Substitutions in a minibinder designed against Arcelin-5A

Arcelin-5A is a lectin-like seed protein of the common bean, Phaseolus vulgaris. The site considered here consists mostly of loops, which present hydrophobic side chains among polar and acidic ones.

Target sequence: ATETSFNFPNFHTDDKLILQGNATISSKGQLQLTGVGSNELPRVDSLGRAFYSDPIQIKDSNNVASFNTNFTFIIRAKNQSISAYGLAFALVPVNSPPQKKQEFLGIFNTNNPEPNARTVAVVFNTFKNRIDFDKNFIKPYVNENCDFHKYNGEKTDVQITYDSSNNDLRVFLHFTVSQVKCSVSATVHLEKEVDEWVSVGFSATSGLTEDTTETHDVLSWSFSSKFRNKLSN

Starting minibinder, 66 residues: SDAGDSPEQKAFKKLVRKIIRKLVAQLDDAYNKIESGKYGEKEQAELKERYNFVANAIEDHMELLR

Predicted starting complex, target first:
């Protein structure tokens, strides 16, 4: 089984990342998923995705991987009380193209369970002001309020862990100026929801009007995965 | 009416109604372009997709007014 580890303390155009849609890397080394327009204003009706260039093994015949990922993002909205749509960390099919914009976050195409998207995501949902755990389609199976509106513009530290021994997916989020924290956990059988090999990364979409638009910038990202079965030599 | 709403809720709903009016204008624009018959198959499909996205956005924002 293949274990993967990487660390981007900032981003460069020659990093091992695949950028899709409007995603770009700024001169300051920030991954701007939905880009920025003139005068660094948020782009309206934008979609962007960024994935680590190598596929990541989630399972083999005997074992399911555990992983730990840490990243920092900033979301800046034109109107912090009403903005759309948010940013997702996702495990998606390898080489998948961008999906639908808007509430689908570039990772889903339907609000129905079929066809199966073979995708698991943690969504930082600025439109609904909550953290969503999504699998298969855009309707969350778990969600928890988190006040992205009130703390808009803060550097936000996130840790996501998956422990395959008990199928626990867990998110810790920390707004760094206000020191406010949000957390969510749920059981998910990743081996049943995603492909054996996946792409791991980010996707984001912005709103349809200048009033509801926002930026989605990732400042740093680290990831590591492990298989705990010693018999898989 | 907004009689039971706080001043903050009233200001929020006013912003939401402003956003909805802009989205309705976007919807009308897409509809008129679709019905004009001026565009080829590819552009027609793109206009219909835009119409659907704007329509969904209107529904989402309408829910915030309840």
């Amino acid at each position: 089984a293949t274990e993967t580890s990487f660390n981007f303390p900032n981003f460069h155009t020659d990093d091992k990342l695949i950028l899709q849609g409007n995603a770009t890397i700024s001169s300051k080394g920030q991954l701007q998923l939905t880009g920025v327009g003139s005068n660094e204003l948020p782009r309206v009706d934008s979609l962007g995705r960024a994935f680590y260039s190598d596929p990541i093994q989630i399972k083999d015949s005997n074992n399911v991987a555990s992983f730990n990922t840490n990243f920092t993002f900033i979301i800046r909205a034109k109107n912090q009380s009403i903005s759309a749509y948010g940013l997702a960390f996702a495990l998606v099919p390898v080489n998948s193209p961008p999906q639908k914009k808007q509430e689908f976050l570039g990772i889903f195409n339907t609000n129905n369970p079929e066809p199966n998207a073979r995708t698991v995501a943690v969504v930082f949902n600025t439109f609904k002001n909550r953290i969503d755990f999504d699998k298969n389609f855009i309707k969350p199976y778990v969600n928890e309020n988190c006040d992205f509106h009130k703390y808009n513009g803060e550097k936000t530290d996130v840790q996501i862990t998956y422990d395959s021994s008990n199928n626990d997916l867990r998110v810790f989020l920390h707004f760094t100026v206000s020191q406010v924290k949000c957390s969510v956990s749920a059981t998910v059988h990743l081996e049943k929801e995603v492909d054996e090999w996946v792409s791991v990364g980010f996707s984001a979409t912005s709103g349809l009007t200048e009033d509801t638009t926002e930026t989605h910038d990732v400042l740093s990202w680290s990831f590591s995965s492990k298989f705990r079965n010693k018999l898989s030599n | 009416s907004d009689a039971g709403d706080s001043p903050e809720q009233k200001a929020f709903k006013k912003l939401v109604r402003k956003i909805i009016r802009k989205l309705v204008a976007q919807l009308d624009d897409a509809y008129n372009k679709i019905e004009s018959g001026k565009y080829g198959e590819k552009e027609q499909a793109e206009l219909k997709e835009r119409y659907n996205f704007v329509a969904n956005a209107i529904e989402d924002h309408m829910e915030l007014l309840r």

All structures were modelled, and every effect on binding was computed rather than measured. In the starting model, binder helix 1 lay against target Ser81, Ile82 and the loop from Leu208 to Thr212, while helix 2 reached target Asp45, Lys100, Gln102 and Phe127. Each round modified the best design so far, called the parent. Substitutions always refer to the binder.

In round 1, D5E+F53G+H61Y was predicted to improve binding, and the variant became the parent. On helix 2, His61 had touched only target Phe127, whereas Tyr61 also packed against target Ile82 and Thr212 and hydrogen-bonded to the Ile82 backbone. Gly53 gave up the packing of Phe53 against target Lys100 and Gln102, and loop position 5 had no stable contact with either side chain. This round alone could not apportion the gain.

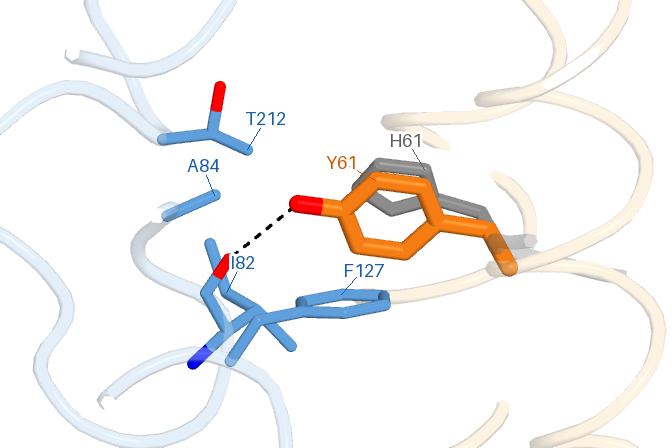
H61Y beside target Ile82, Ala84, Phe127 and Thr212, with the old side chain in gray, the new one in orange and target residues in blue. These views use one predicted model apiece and draw its polar contacts as dashes; some don't hold up in repeat predictions, and the text doesn't count them.

Round 2 made the reversion Y61H, and predicted affinity decreased. Histidine kept the contact with target Phe127 but lost those with Ile82 and Thr212. The longer phenol side chain probably spans this patch better, placing its hydroxyl within reach of the target backbone.

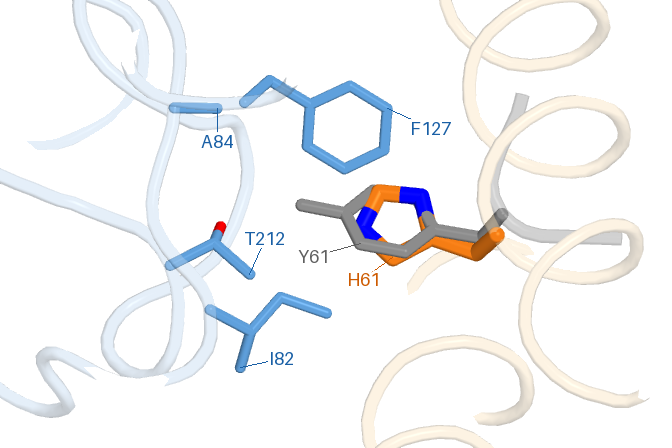
Y61H beside target Ile82, Ala84, Phe127 and Thr212.

The round 3 variant, G53F+Y61H, was predicted to bind more weakly. It differed from the starting design only by Glu5, and could not be placed on the target reliably enough to interpret its contacts.

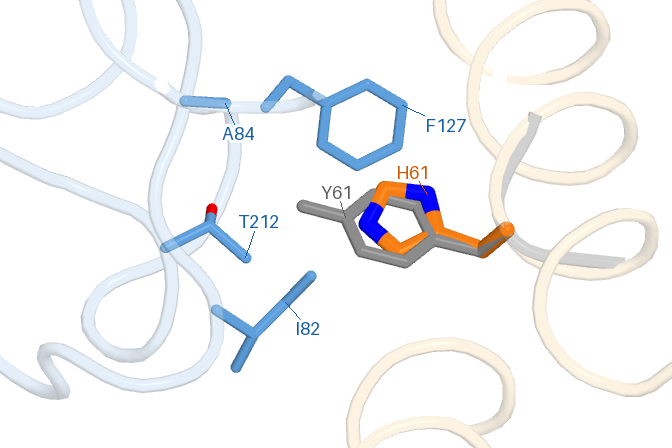
The Y61H substitution of round 3, with target Ile82, Phe127 and Thr212.

With R50K+Y61H in round 4, predicted binding was greatly reduced. In the parent, Arg50 on helix 2 formed a salt bridge with target Asp45. Lysine preserves the charge, but the modelled pose was too uncertain to show whether the bridge survived, and R50K was never tested alone.

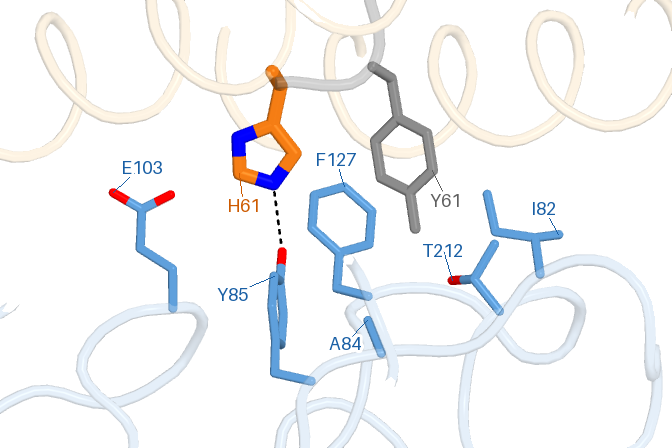
The Y61H substitution of round 4, with target Ile82, Tyr85, Glu103 and Phe127.

Round 5 introduced Q26R+L27I on helix 1, and predicted affinity increased. Gln26 had hydrogen-bonded to the backbone of target Leu208; Arg26 instead rested against target Thr209. Position 27 made no persistent contact before or after. On helix 2, Asn56 and the Gly53 backbone gained hydrogen bonds to target Gln102, while on helix 1 Lys18 lost its salt bridge to target Asp211. The benefit may therefore have come from a small resettling of the interface. Both substitutions were carried forward.

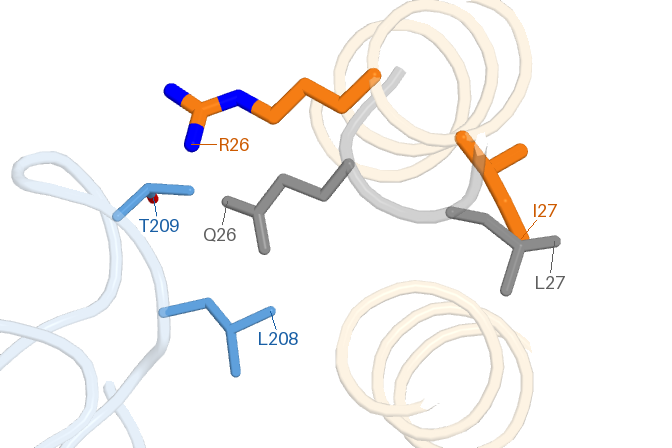
Q26R+L27I with target Leu208 and Thr209.

N56D, in round 6, was predicted to impair binding. Binder Asn56 had hydrogen-bonded to target Gln102 and Glu103. Aspartate lost these bonds and put a negative charge near Glu103. Since the two side chains are similar in size, the result suggests that this position benefits from a neutral hydrogen-bond donor.

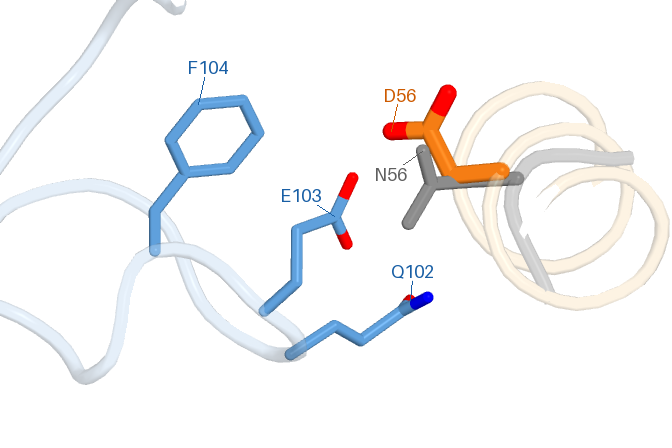
N56D with target Gln102, Glu103 and Phe104.

In round 7, G53F sharply decreased predicted affinity. The backbone of binder Gly53 had been hydrogen-bonded to target Gln102, a close approach that a bulky ring might obstruct. This remained an inference, because the variant had no dependable pose.

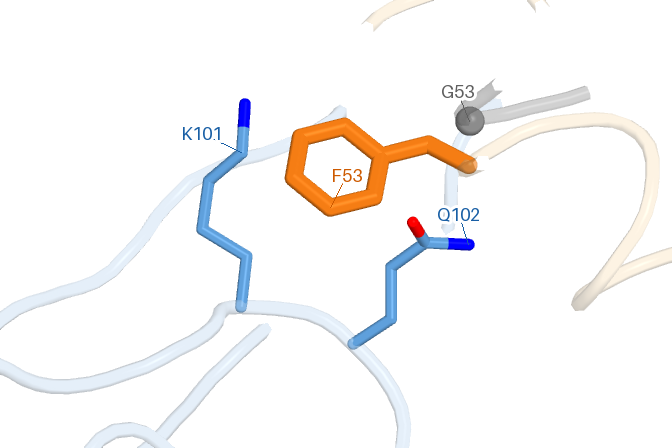
G53F with target Lys101 and Gln102.

Round 8 applied Y61H to the current parent, and the variant was predicted to bind much more weakly. Its placement was uncertain, but the outcome was consistent with binder Tyr61 anchoring helix 2 among target Ile82, Phe127 and Thr212.

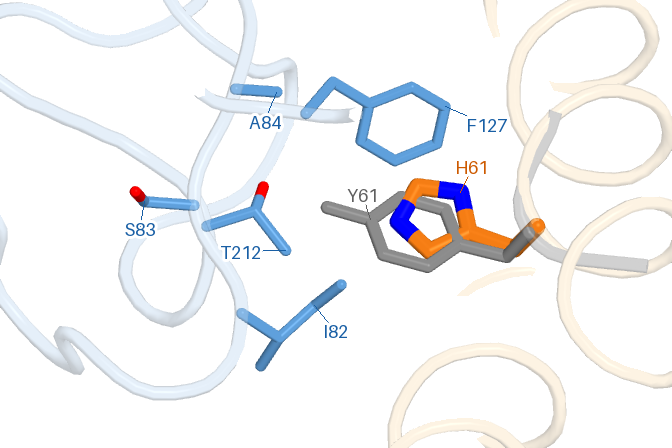
Y61H with target Ile82, Ser83, Ala84, Phe127 and Thr212.

For Q9E+V54A+Y61H in round 9, predicted binding was strongly reduced. The binder shifted, and His61 touched target Ile82 and Phe127 without the backbone hydrogen bond. On the same helix, Ala54 only grazed target Leu208, against which Val54 had packed. Position 9 on helix 1 still lacked a lasting contact. Hydrogen bonds from binder Asn56 to target Gln102 and from binder Asp60 to target Tyr85 also disappeared. Given round 8, Y61H could have accounted for much of the loss.

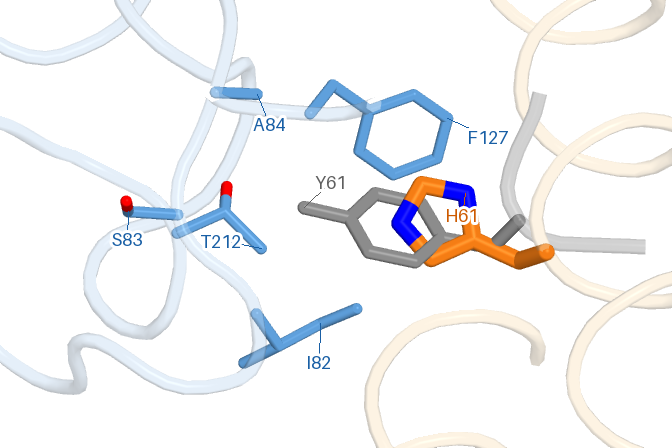
The Y61H substitution of round 9, with target Ile82, Phe127 and Thr212.

Round 10 combined K22N+L64H, which was predicted to impair binding severely. In the parent, Lys22 on helix 1 formed a salt bridge with target Asp211, and Leu64 on helix 2 lay against target Phe127 and Lys128. Removing the charge or the aliphatic surface could each have been costly, but no trustworthy pose was obtained and the effects were not separated.

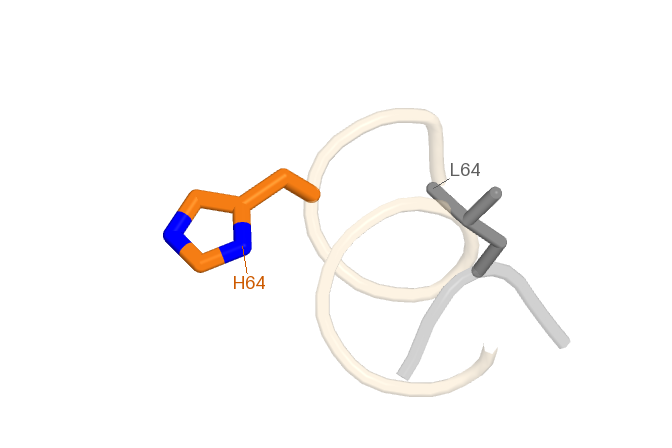
L64H, with the old binder superimposed on the new pose and no target residue near enough to draw.

In round 11, R26Q+N52D+Y61H caused a large decrease in predicted affinity. Binder Gln26 recovered its hydrogen bond to the backbone of target Leu208, and position 52 on helix 2 remained without a stable contact. His61 lacked the tyrosine's bond to target Ile82, and binder Gly53 and Asn56 lost theirs to target Gln102. The contacts restored along helix 1 apparently could not compensate.

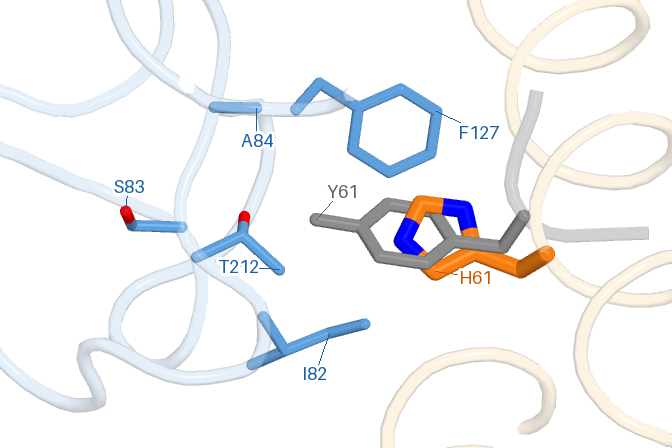
The Y61H substitution of round 11, with target Ile82, Phe127 and Thr212.

The D60R variant of round 12 was predicted to bind more weakly. Binder Asp60 sat near the like charge of target Glu103, and arginine turned this pairing into a salt bridge. However, it gave up the aspartate's hydrogen bond and packing with target Tyr85, which seem to have mattered more than charge complementarity.

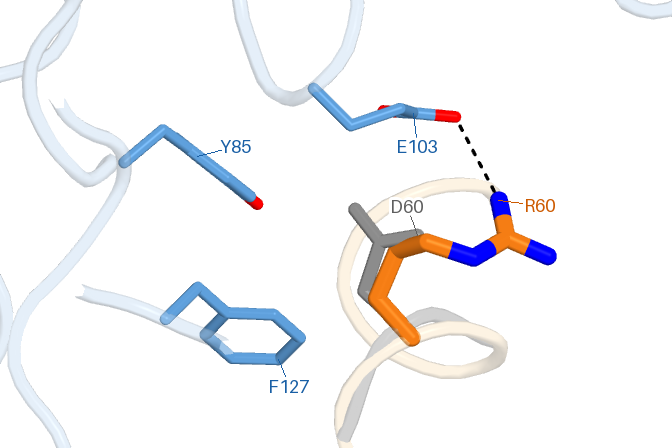
D60R with target Tyr85, Glu103 and Phe127.

Round 13 tested I19T on helix 1; the variant was predicted to bind more tightly and became the parent. Ile19 had packed against target Ile82 and Thr212, and threonine kept only the Ile82 contact, so the contacts did not explain the gain. A smaller, more polar side chain may be better tolerated near target Asp211 and Thr212.

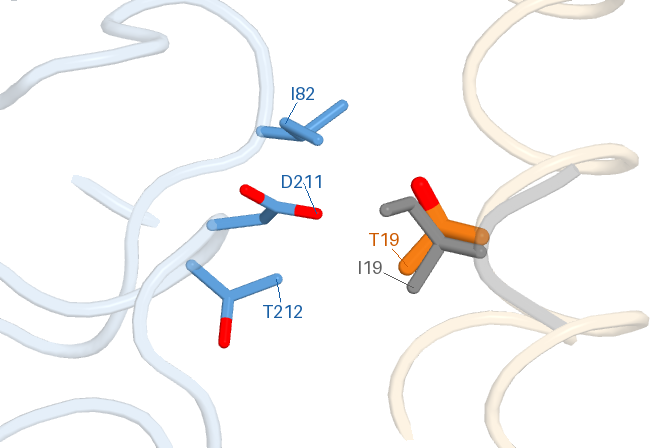
I19T with target Ile82, Asp211 and Thr212.

With D60N+Y61Q in round 14, predicted affinity decreased steeply. These neighbors on helix 2 had provided hydrogen bonds to target Tyr85 and Ile82, and both had touched target Phe127. The variant could not be positioned with confidence. Loss of the aromatic ring was a plausible cause, although Asn60 may have contributed.

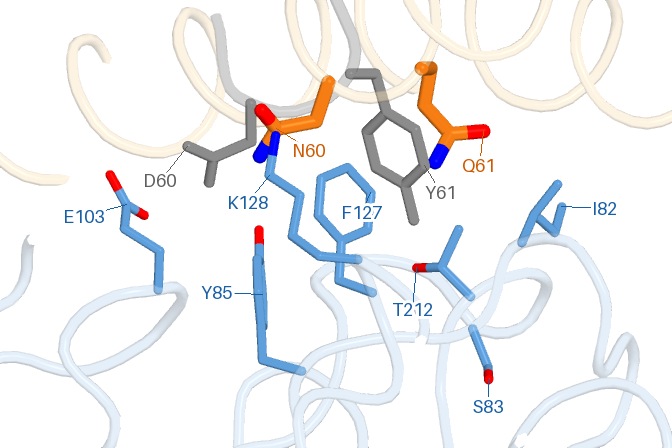
D60N+Y61Q with target Ile82, Tyr85, Glu103, Phe127 and Thr212.

Round 15 made Y61H in the Thr19 parent, and predicted binding was greatly reduced. As in round 8, no reliable pose emerged, suggesting that the dependence on binder Tyr61 had persisted.

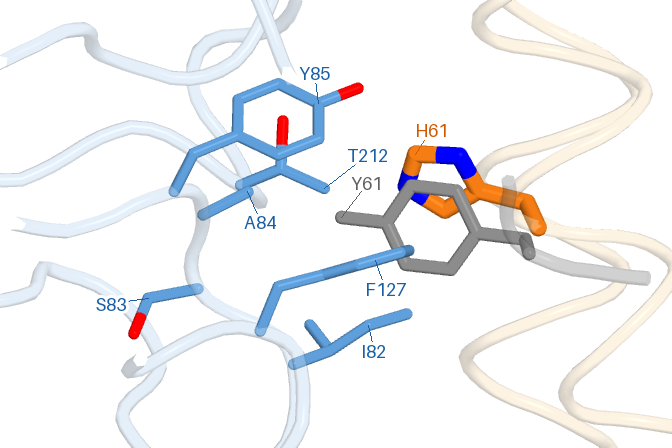
Y61H with target Ile82, Tyr85, Phe127 and Thr212.

In round 16, L23W on helix 1 was predicted to impair binding. Leu23 had only brushed target Leu208 and Thr209, whereas tryptophan packed against both and reached Thr212. Elsewhere, binder Leu15, Arg26 and Asn56 lost their packing with target Ile82, Thr209 and Gln102, respectively. The large indole may have gained its contacts by displacing others.

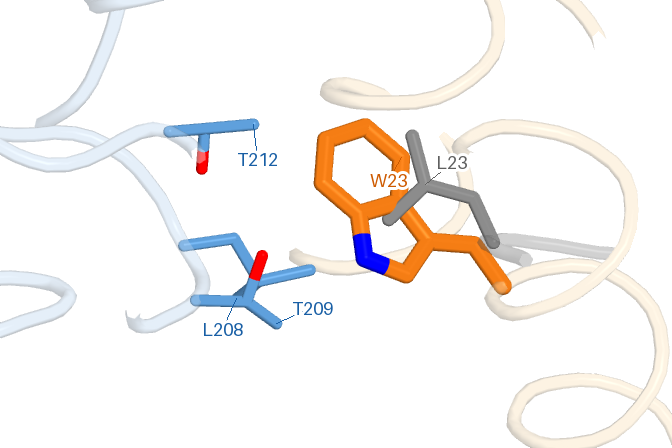
L23W with target Leu208, Thr209 and Thr212.

The round 17 variant, T19F+Y61S, was predicted to bind far more weakly. Binder Ser61 retained only the contact with target Phe127, while binder Phe19 left target Ile82 for Phe127, Thr209 and Thr212. The bond from binder Gly53 to target Gln102 was also lost. A ring supplied from helix 1 thus appeared unable to replace the tyrosine, though neither substitution was tested alone.

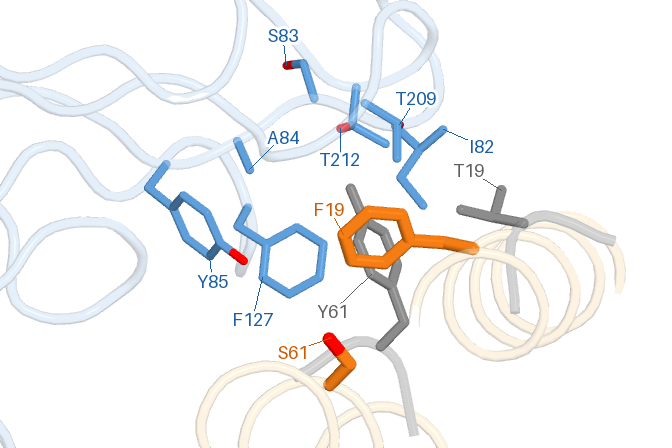
T19F+Y61S with target Ile82, Phe127, Thr209 and Thr212.

In round 18, L64R greatly decreased predicted affinity. Binder Leu64 had packed against target Phe127; arginine instead hydrogen-bonded to the backbones of target Ser81 and Phe127. Further along helix 2, Gly53 and Asn56 lost their bonds to target Gln102, suggesting that accommodating the long, charged side chain pulled the helix out of position.

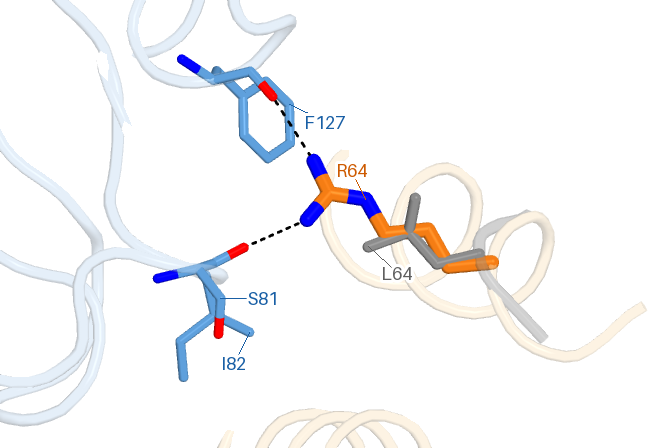
L64R with target Ser81, Ile82 and Phe127, the old binder superimposed on the new pose.

The best design was that of round 13, which carried D5E+I19T+Q26R+L27I+F53G+H61Y. It was predicted to bind much more tightly than the starting design, and its interface was modelled with confidence.

Final sequence: SDAGESPEQKAFKKLVRKTIRKLVARIDDAYNKIESGKYGEKEQAELKERYNGVANAIEDYMELLR

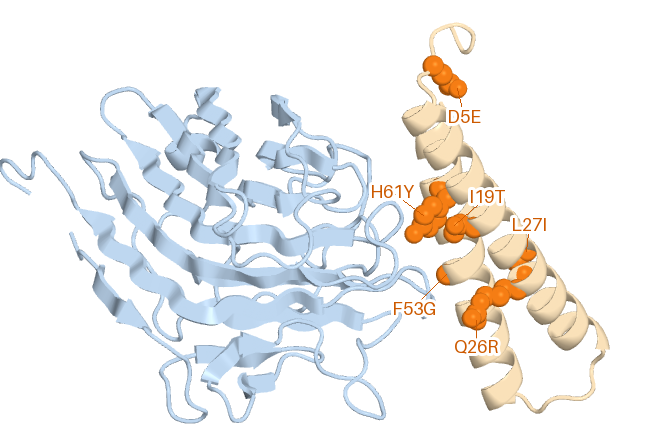
The final complex, with the target in pale blue, the binder in pale orange and side chains that differ from the start as orange spheres.

Against this site, the predictions most clearly favored tyrosine at binder position 61, where it packed among target Ile82, Phe127 and Thr212 and bonded to the Ile82 backbone. Elsewhere on helix 2, they favored glycine at 53 and a neutral amide at 56 facing target Gln102, aspartate at 60 bonded to target Tyr85, and hydrophobic leucine at 64 against target Phe127. On helix 1, the small, polar Thr19 was preferred to isoleucine, and Arg26 with Ile27 was favored as a pair. Binder Phe12, Leu15, Lys22 and Val54 completed the interface at target Ser81, Ile82, Asp211 and Leu208, respectively, although their individual contributions were not isolated. The predictions argued against shorter or nonaromatic residues at 61, bulky rings at 23 or 53, a negative charge at 56, and arginine at 60 or 64, even where the substitution created new contacts of its own.